The antibody fragment in this study covered a highly charged surface of an HTH arsR-type domain-containing protein from Actinomycetes. On one side of that surface, strands presented arginine and histidine side chains. On the other, a helix displayed a cluster of aspartates and glutamates.

Target sequence: MPEVFHADPKDVTLPTILAALSDPLRLSIVSFLANHGESECNAIYQGVGTSKTNASHHFRILREAGLIRRHHEGQKQTARLRRDEVDEYFPHLLDAVLANAVPSVEPSGSEEP

Starting antibody Fv: VH: QVQLQESGPGLVKPSETLSLTCTVSGFSVSIGILHWVRQAPGKGLEWLGVIKRDGSTNYNTPFTSRLTISVDTSKNQFSLKLSSVTAADTAVYYCARSLDLYFAHWGQGTLVTVSS VL: EIVLTQSPDFQSVTPKEKVTITCRASQSVVDDLHWYQQKPDQSPKLLIKHATTLLSGIPSRFSGSGSGTDFTLTINSLEAEDAATYYCQQDRNGIVTFGQGTKLEIK

Here is the predicted structure of the unmutated complex.
Amino acid sequence: MPEVFHADPKDVTLPTILAALSDPLRLSIVSFLANHGESECNAIYQGVGTSKTNASHHFRILREAGLIRRHHEGQKQTARLRRDEVDEYFPHLLDAVLANAVPSVEPSGSEEP
Amino acid sequence: QVQLQESGPGLVKPSETLSLTCTVSGFSVSIGILHWVRQAPGKGLEWLGVIKRDGSTNYNTPFTSRLTISVDTSKNQFSLKLSSVTAADTAVYYCARSLDLYFAHWGQGTLVTVSS
Amino acid sequence: EIVLTQSPDFQSVTPKEKVTITCRASQSVVDDLHWYQQKPDQSPKLLIKHATTLLSGIPSRFSGSGSGTDFTLTINSLEAEDAATYYCQQDRNGIVTFGQGTKLEIK
């Protein structure tokens, strides 16, 4: 059995992607991954302010919408945003979403291009 | 719709710099994850490096001191410079775009010969 | 660096036969293993992404399987047009590697 199910972005509908992005926590997860790249799940939980238990449901919705891939190697779990694939099939969608999803936090000394 | 096309000199002298340009259409280079890959005659594929959306680069270890990949957003192009070339750098050079860790789009390739 | 080792290096096969090419990774790439076909004087063409997902327009006689370190590309009922060199590829750790290639020729 495959580790977890991931929808192919090619086969996902716009309503499904929009529904997946319509939750504040999932929007934060997607924004986190856009800014940090592939990340350990624990770092994502800390970065968006949630627990592993709460996040599990949201990661499933994001996987089934083709937005992320999640990998499980022993005790280590990582996730990544499928930015370029989603952009291929839904041009400009993630640009617009991410431009409007930026938290109003003023981080100090952590800005990098 | 997405197209990549390599251009540049087909002949380069030893010790000089190999310089190639990839012209991109169908997407903006500013949002792409863009790679150079080469293939010596009769040999396999060899990855050279990548330039990412944020402008950061990652080069294959043998090339870290000789390779520069850069982007020109005004021309929708990205380029390769490989310094101090030898006959071992003779190859077909491909530009390519990756999507989620795989190469979805490839240029046609251009042969570069390093010879006196 | 993750080394990809393909087997066999070369195979001469009869049309309509089943062909199996393997790719072994020196460490786990989970399912981030991709397969390409390259015909003489052409660019590589993506056949299969993420070990098992067949690209649109690729004939259904191609399939992929495996996870972790051991992967297989299968051509069920080989056609003459399938004579080419096949490569596996990964980018799990930010350094891309390719297998050394498997050349298929038609008898």

None of these binders was made or assayed, so every structure and outcome here was computed rather than measured. Residues are numbered sequentially along each chain, not by an antibody convention, and those without a heavy-chain or light-chain label belong to the target.

At the start, the heavy chain mostly faced the acidic helix at D84, E85 and E88, while the light chain lay over R69, H71 and R80 on the strands. Each mutant was built from and compared with the best design so far, called the parent.

## Light-chain V30S

The first swap put serine in place of a CDR-L1 valine that rested against H71. It was predicted to be helpful, and the mutant became the parent. The serine stayed against H71 and added a hydrogen bond to it, probably a better use of a ring that offers polar nitrogens as well as a flat face. Elsewhere, heavy-chain R53 gained a salt bridge with D87 and stopped packing against R83.

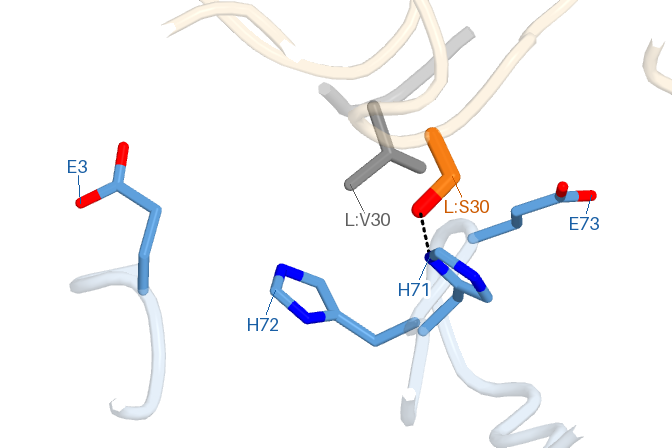
Light-chain V30S, with the old side chain in gray, the new one in orange, and target residues E3, H71, H72 and E73 in blue. Dashes in these pictures mark polar contacts in a single prediction; the text follows the consensus of the predictions, so the two can differ.

## Light-chain D31Q

Next door, light-chain D31 formed a salt bridge with R69. Changing it to glutamine was predicted to be neutral, and the parent was kept. The glutamine gave up R69 and leaned on E3, while light-chain R92 lost a salt bridge with E73 and heavy-chain D100 settled against R82. The charge pair with R69 seemed dispensable, at least with a polar replacement.

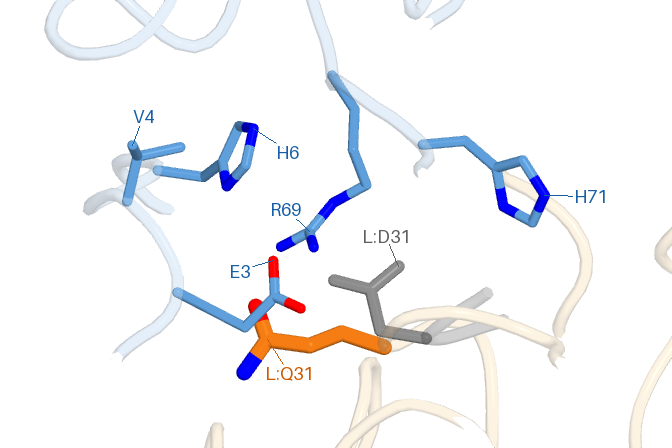
Light-chain D31Q among target residues E3, V4, H6, R69 and H71.

## Light-chain R92Q

Glutamine replaced a CDR-L3 arginine that paired with E38 and E73 but also sat near the positive R80. By the model, the mutant was about as likely to bind as the parent, which stayed in place. The glutamine only grazed E73. Heavy-chain D100 also lost its salt bridge with R82, and heavy-chain L101 its packing against R80. Relief from repulsion near R80 may have offset these losses.

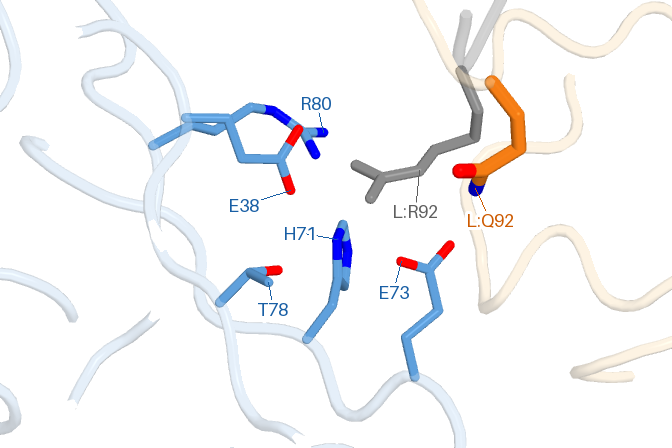
Light-chain R92Q with target residues E38, H71, E73, T78 and R80.

## Heavy-chain L99H and light-chain H50Q

This mutant altered both chains: heavy-chain L99 in CDR-H3 lay against D84 and E88, and light-chain H50 in CDR-L2 lay against R69. The pair was computed to be strongly unfavorable and was dropped. The antibody could no longer be placed reliably on the target, leaving no new contacts to read. Packing may have suffered at the helix, the strand or both, but neither swap was tried alone.

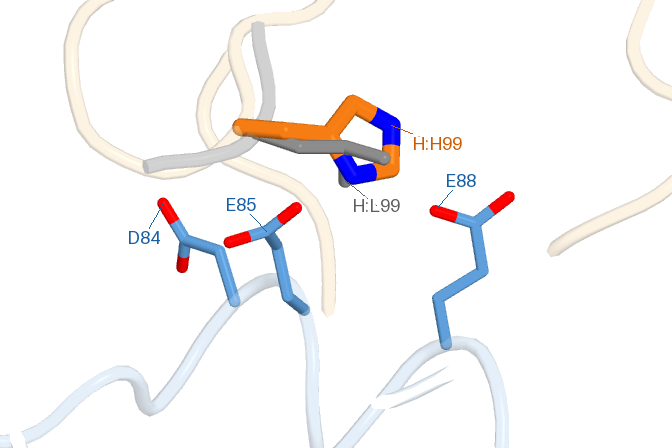
Heavy-chain L99H beside target residues D84, E85 and E88.

## Heavy-chain D100H and light-chain S30T

Heavy-chain D100 in CDR-H3 formed salt bridges with R80 and R82 while pressing against the like-charged E85. It became histidine, and light-chain S30, the hydrogen-bond partner of H71, became threonine. Together the swaps were expected to hurt badly, so the parent stood. No dependable binding arrangement emerged. Removing a negative charge beside the arginines was a plausible cause, although the threonine's extra methyl group could also have contributed.

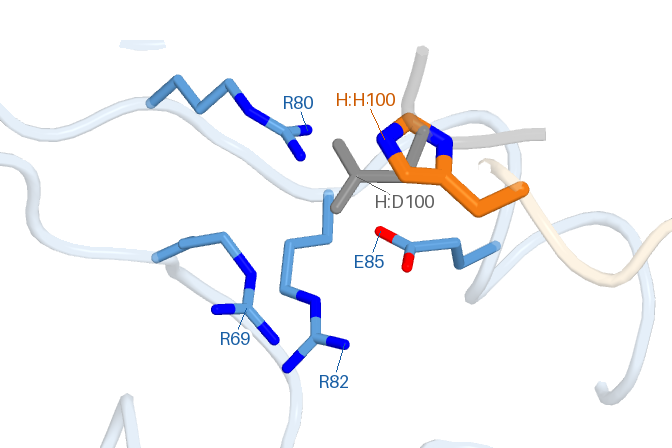
Heavy-chain D100H with target residues R69, R80, R82 and E85.

## Heavy-chain S56T and light-chain A51V

These swaps added a little bulk to CDR-H2 and CDR-L2, at positions with no lasting contact with the target. They were predicted to be harmless, but brought no gain and were not kept. Neither new side chain engaged the target, which probably explained the indifference.

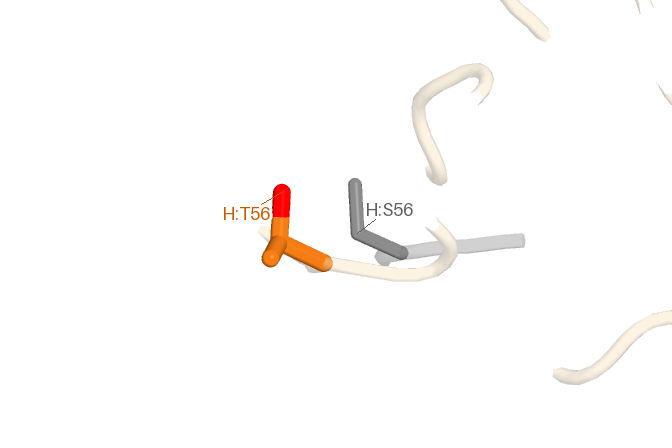
Heavy-chain S56T, with no target residue near enough to be drawn.

## Light-chain D31W

The aspartate that paired with R69 was exchanged this time for tryptophan. The model rated this mutant less likely to bind, and it was set aside. The large ring lay against M1, P2 and E3 and hydrogen-bonded to E3, while the R69 salt bridge disappeared. Chain ends are often mobile, so contacts with the target's N-terminus may have been poor compensation for putting a bulky, mostly nonpolar group in a charged spot.

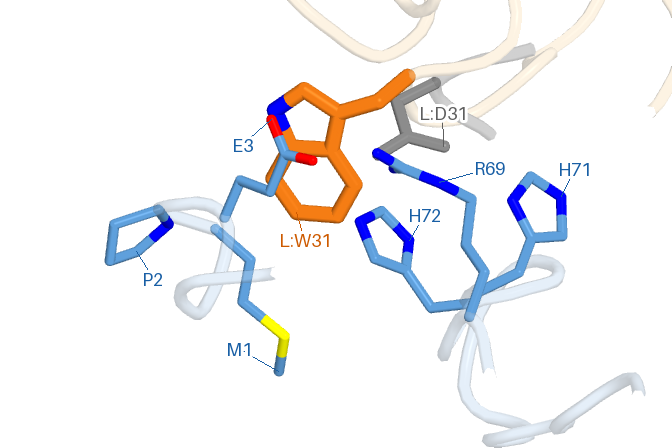
Light-chain D31W with target residues M1, P2, E3, R69 and H71.

## Light-chain R92N

Asparagine took the place of the arginine that bridged to E38 and E73. The swap was predicted to be deleterious and was not carried forward. The asparagine merely brushed E73, and heavy-chain R53 regained its packing against R83. The lost salt bridges could not be the whole story, because glutamine had shed them without penalty. Asparagine's shorter reach may have mattered, but the contacts did not clearly explain the difference.

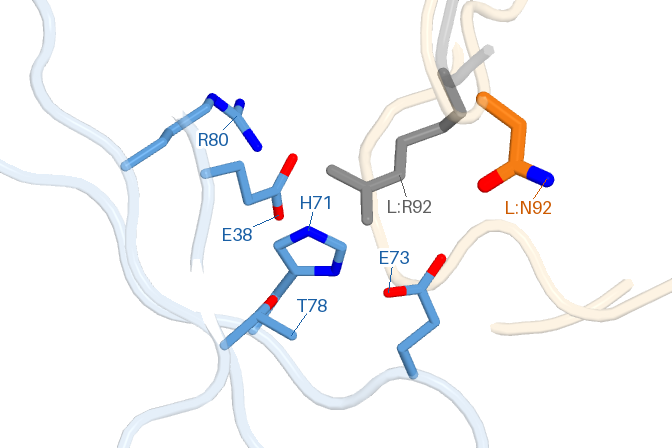
Light-chain R92N near target residues E38, H71, E73, T78 and R80.

## Light-chain V29R and D31L

Within CDR-L1, arginine replaced a valine that had no steady target partner, and leucine replaced the aspartate paired with R69. This combination was computed to be highly unfavorable, and the parent remained. The model found no convincing way to seat the mutant. A greasy leucine beside R69 may have been at fault, or the new arginine may have disturbed the loop; the two effects could not be separated.

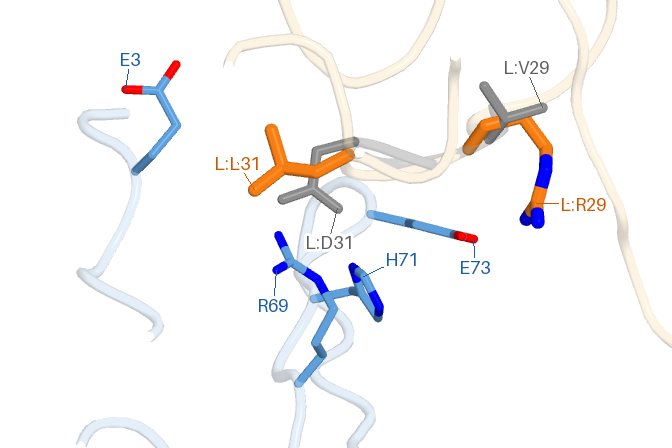
Light-chain V29R and D31L laid onto the parent's pose, with target residues E3, R69, H71 and E73.

## Heavy-chain S30E

A CDR-H1 serine that made no consistent contact with the target became glutamate. The predicted effect was neutral, leaving the parent unchanged. The glutamate found no partner either, and it presumably sat too far from the acidic helix for its charge to matter.

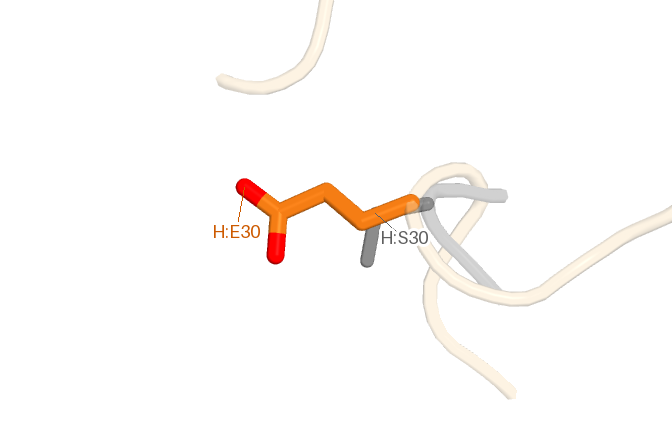
Heavy-chain S30E, with no target residue within drawing range.

## Heavy-chain L101T and A104S

Two CDR-H3 residues became more polar: a leucine that rested on R80 and an alanine with no steady target contact. The mutant was predicted to be beneficial and became the parent, carrying both swaps. The threonine only skimmed R80, and the serine stayed clear of the target. Heavy-chain I33 also eased away from D84, and heavy-chain D100 lost its salt bridge with R82. These thinner contacts did not explain the gain, though a small polar residue may have suited the charged surroundings of R80 better than leucine.

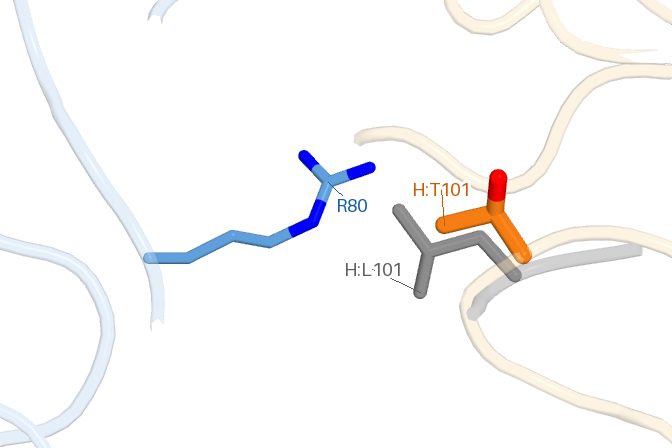
Heavy-chain L101T next to target residue R80.

## Heavy-chain Y102I

This CDR-H3 tyrosine lay against E85 and hydrogen-bonded to it. With isoleucine there, the antibody was far less likely to bind, by the model, and the swap was rejected. The resulting complex was too uncertain to inspect. Isoleucine has neither a hydroxyl nor a flat ring, so it probably could not reproduce the tyrosine's hold on E85.

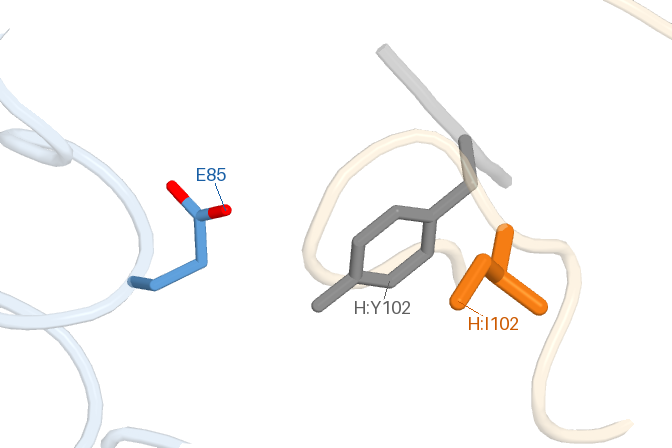
Heavy-chain Y102I next to target residue E85.

## Light-chain D31I

In the current parent, light-chain D31 still paired with R69 and also sat near the negative E3. Swapping it for isoleucine was predicted to be very harmful, and the parent was retained. No trustworthy placement on the target was found. Glutamine had been tolerated here, whereas every mutant with a hydrophobic replacement fell behind, which suggested that polarity mattered more than the charge itself.

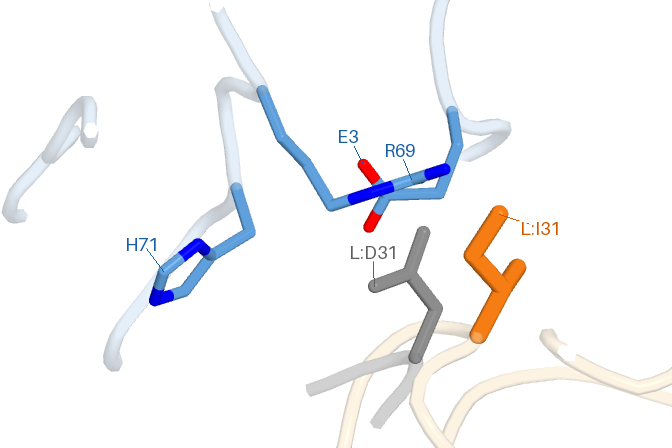
Light-chain D31I with target residues E3, R69 and H71.

## Heavy-chain S104A

This swap restored the original alanine in place of a serine that had no regular contact with the target. It was computed to be neither favorable nor unfavorable, so the parent kept its serine. The alanine made no steady contact either. Because undoing this half of the earlier pair cost nothing evident, heavy-chain L101T was the likely source of that gain.

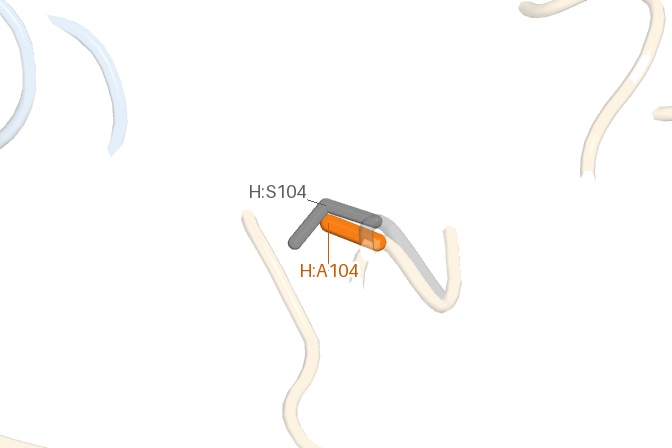
Heavy-chain S104A, with no target residue close enough to show.

## Heavy-chain I33T

Threonine replaced a CDR-H1 isoleucine that by now made only glancing contact with D84. The swap was expected to help, and this mutant became the parent. The threonine hydrogen-bonded to D84, and heavy-chain R53 packed against R83 again. Threonine branches near the backbone as isoleucine does, so it likely fitted the same space while offering the carboxylate a hydroxyl instead of hydrocarbon.

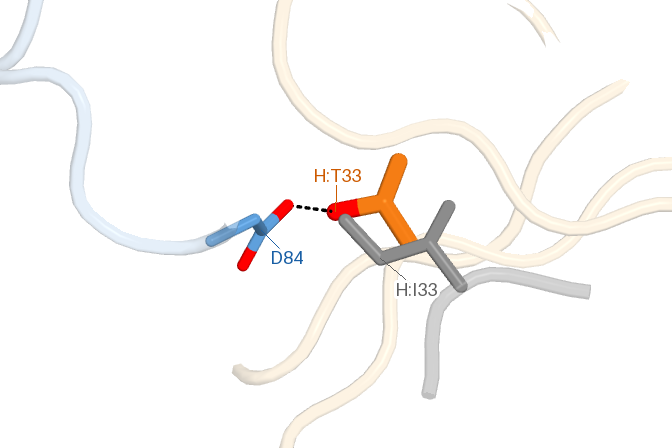
Heavy-chain I33T beside target residue D84.

## Heavy-chain S98H

A CDR-H3 serine that scarcely reached D84 became histidine. The change was predicted to be deleterious and was discarded. The histidine made no more of D84 than the serine had, and light-chain R92 stopped packing against H71. The larger side chain may have nudged neighboring loops, but the local contacts gave no clear explanation.

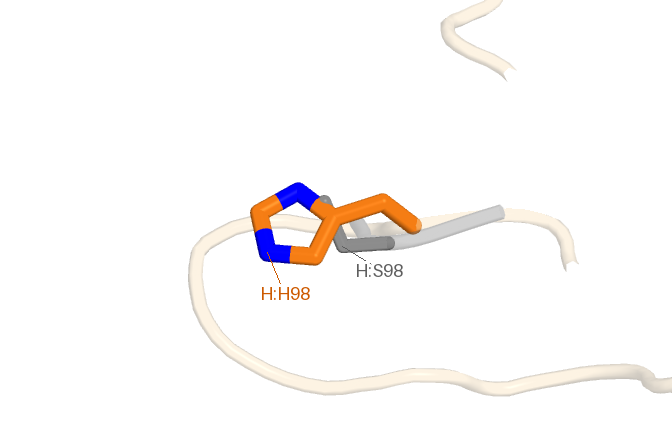
Heavy-chain S98H, with no target residue near enough to appear.

## What the target wanted

The best design was the parent established by heavy-chain I33T, which also carried light-chain V30S and heavy-chain L101T and A104S. By the model, it was far more likely to bind than the starting antibody, although its interface was predicted with only moderate confidence.

Final antibody Fv: VH: QVQLQESGPGLVKPSETLSLTCTVSGFSVSIGTLHWVRQAPGKGLEWLGVIKRDGSTNYNTPFTSRLTISVDTSKNQFSLKLSSVTAADTAVYYCARSLDTYFSHWGQGTLVTVSS VL: EIVLTQSPDFQSVTPKEKVTITCRASQSVSDDLHWYQQKPDQSPKLLIKHATTLLSGIPSRFSGSGSGTDFTLTINSLEAEDAATYYCQQDRNGIVTFGQGTKLEIK

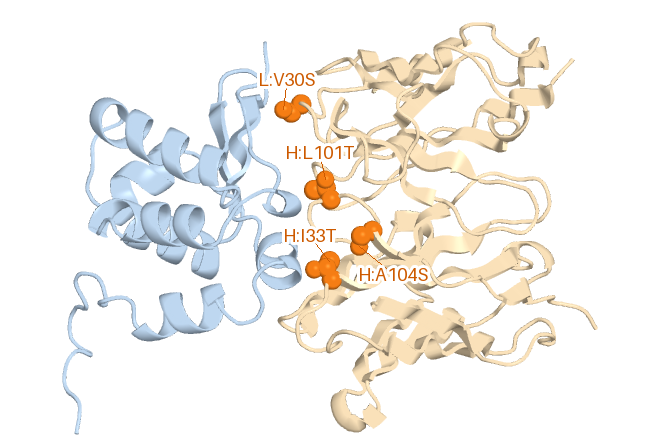
The whole final complex, with the target in pale blue, the binder in pale orange, and side chains that differ from the start as orange spheres.

Along the acidic helix, the predictions favored hydrogen-bond donors: threonine at heavy-chain 33 for D84, and tyrosine at heavy-chain 102 for E85. Positive charges accompanied them, with heavy-chain R53 pairing with D84 and D87, heavy-chain R97 with E88, and light-chain K49 with E85 and the loop residue D8, though these were never varied. Heavy-chain L99 supplied packing along the helix.

Over the strands, the predictions favored polar side chains: serine at light-chain 30 for H71, aspartate or glutamine at light-chain 31 near R69, and probably threonine over leucine at heavy-chain 101. Light-chain 92 accepted arginine or glutamine. The aspartates at light-chain 32 and heavy-chain 100 paired with R80, and light-chain H50 rested against R69. Heavy-chain L99 and D100 and light-chain H50 looked worth preserving, although each was changed only alongside another swap.

The predictions disfavored hydrophobic residues at light-chain 31, asparagine at light-chain 92, isoleucine at heavy-chain 102 and histidine at heavy-chain 98. Modest changes away from the interface made little difference on their own. The most productive pattern was to find a nonpolar side chain facing a polar or charged target residue and replace it with a small one bearing a hydroxyl.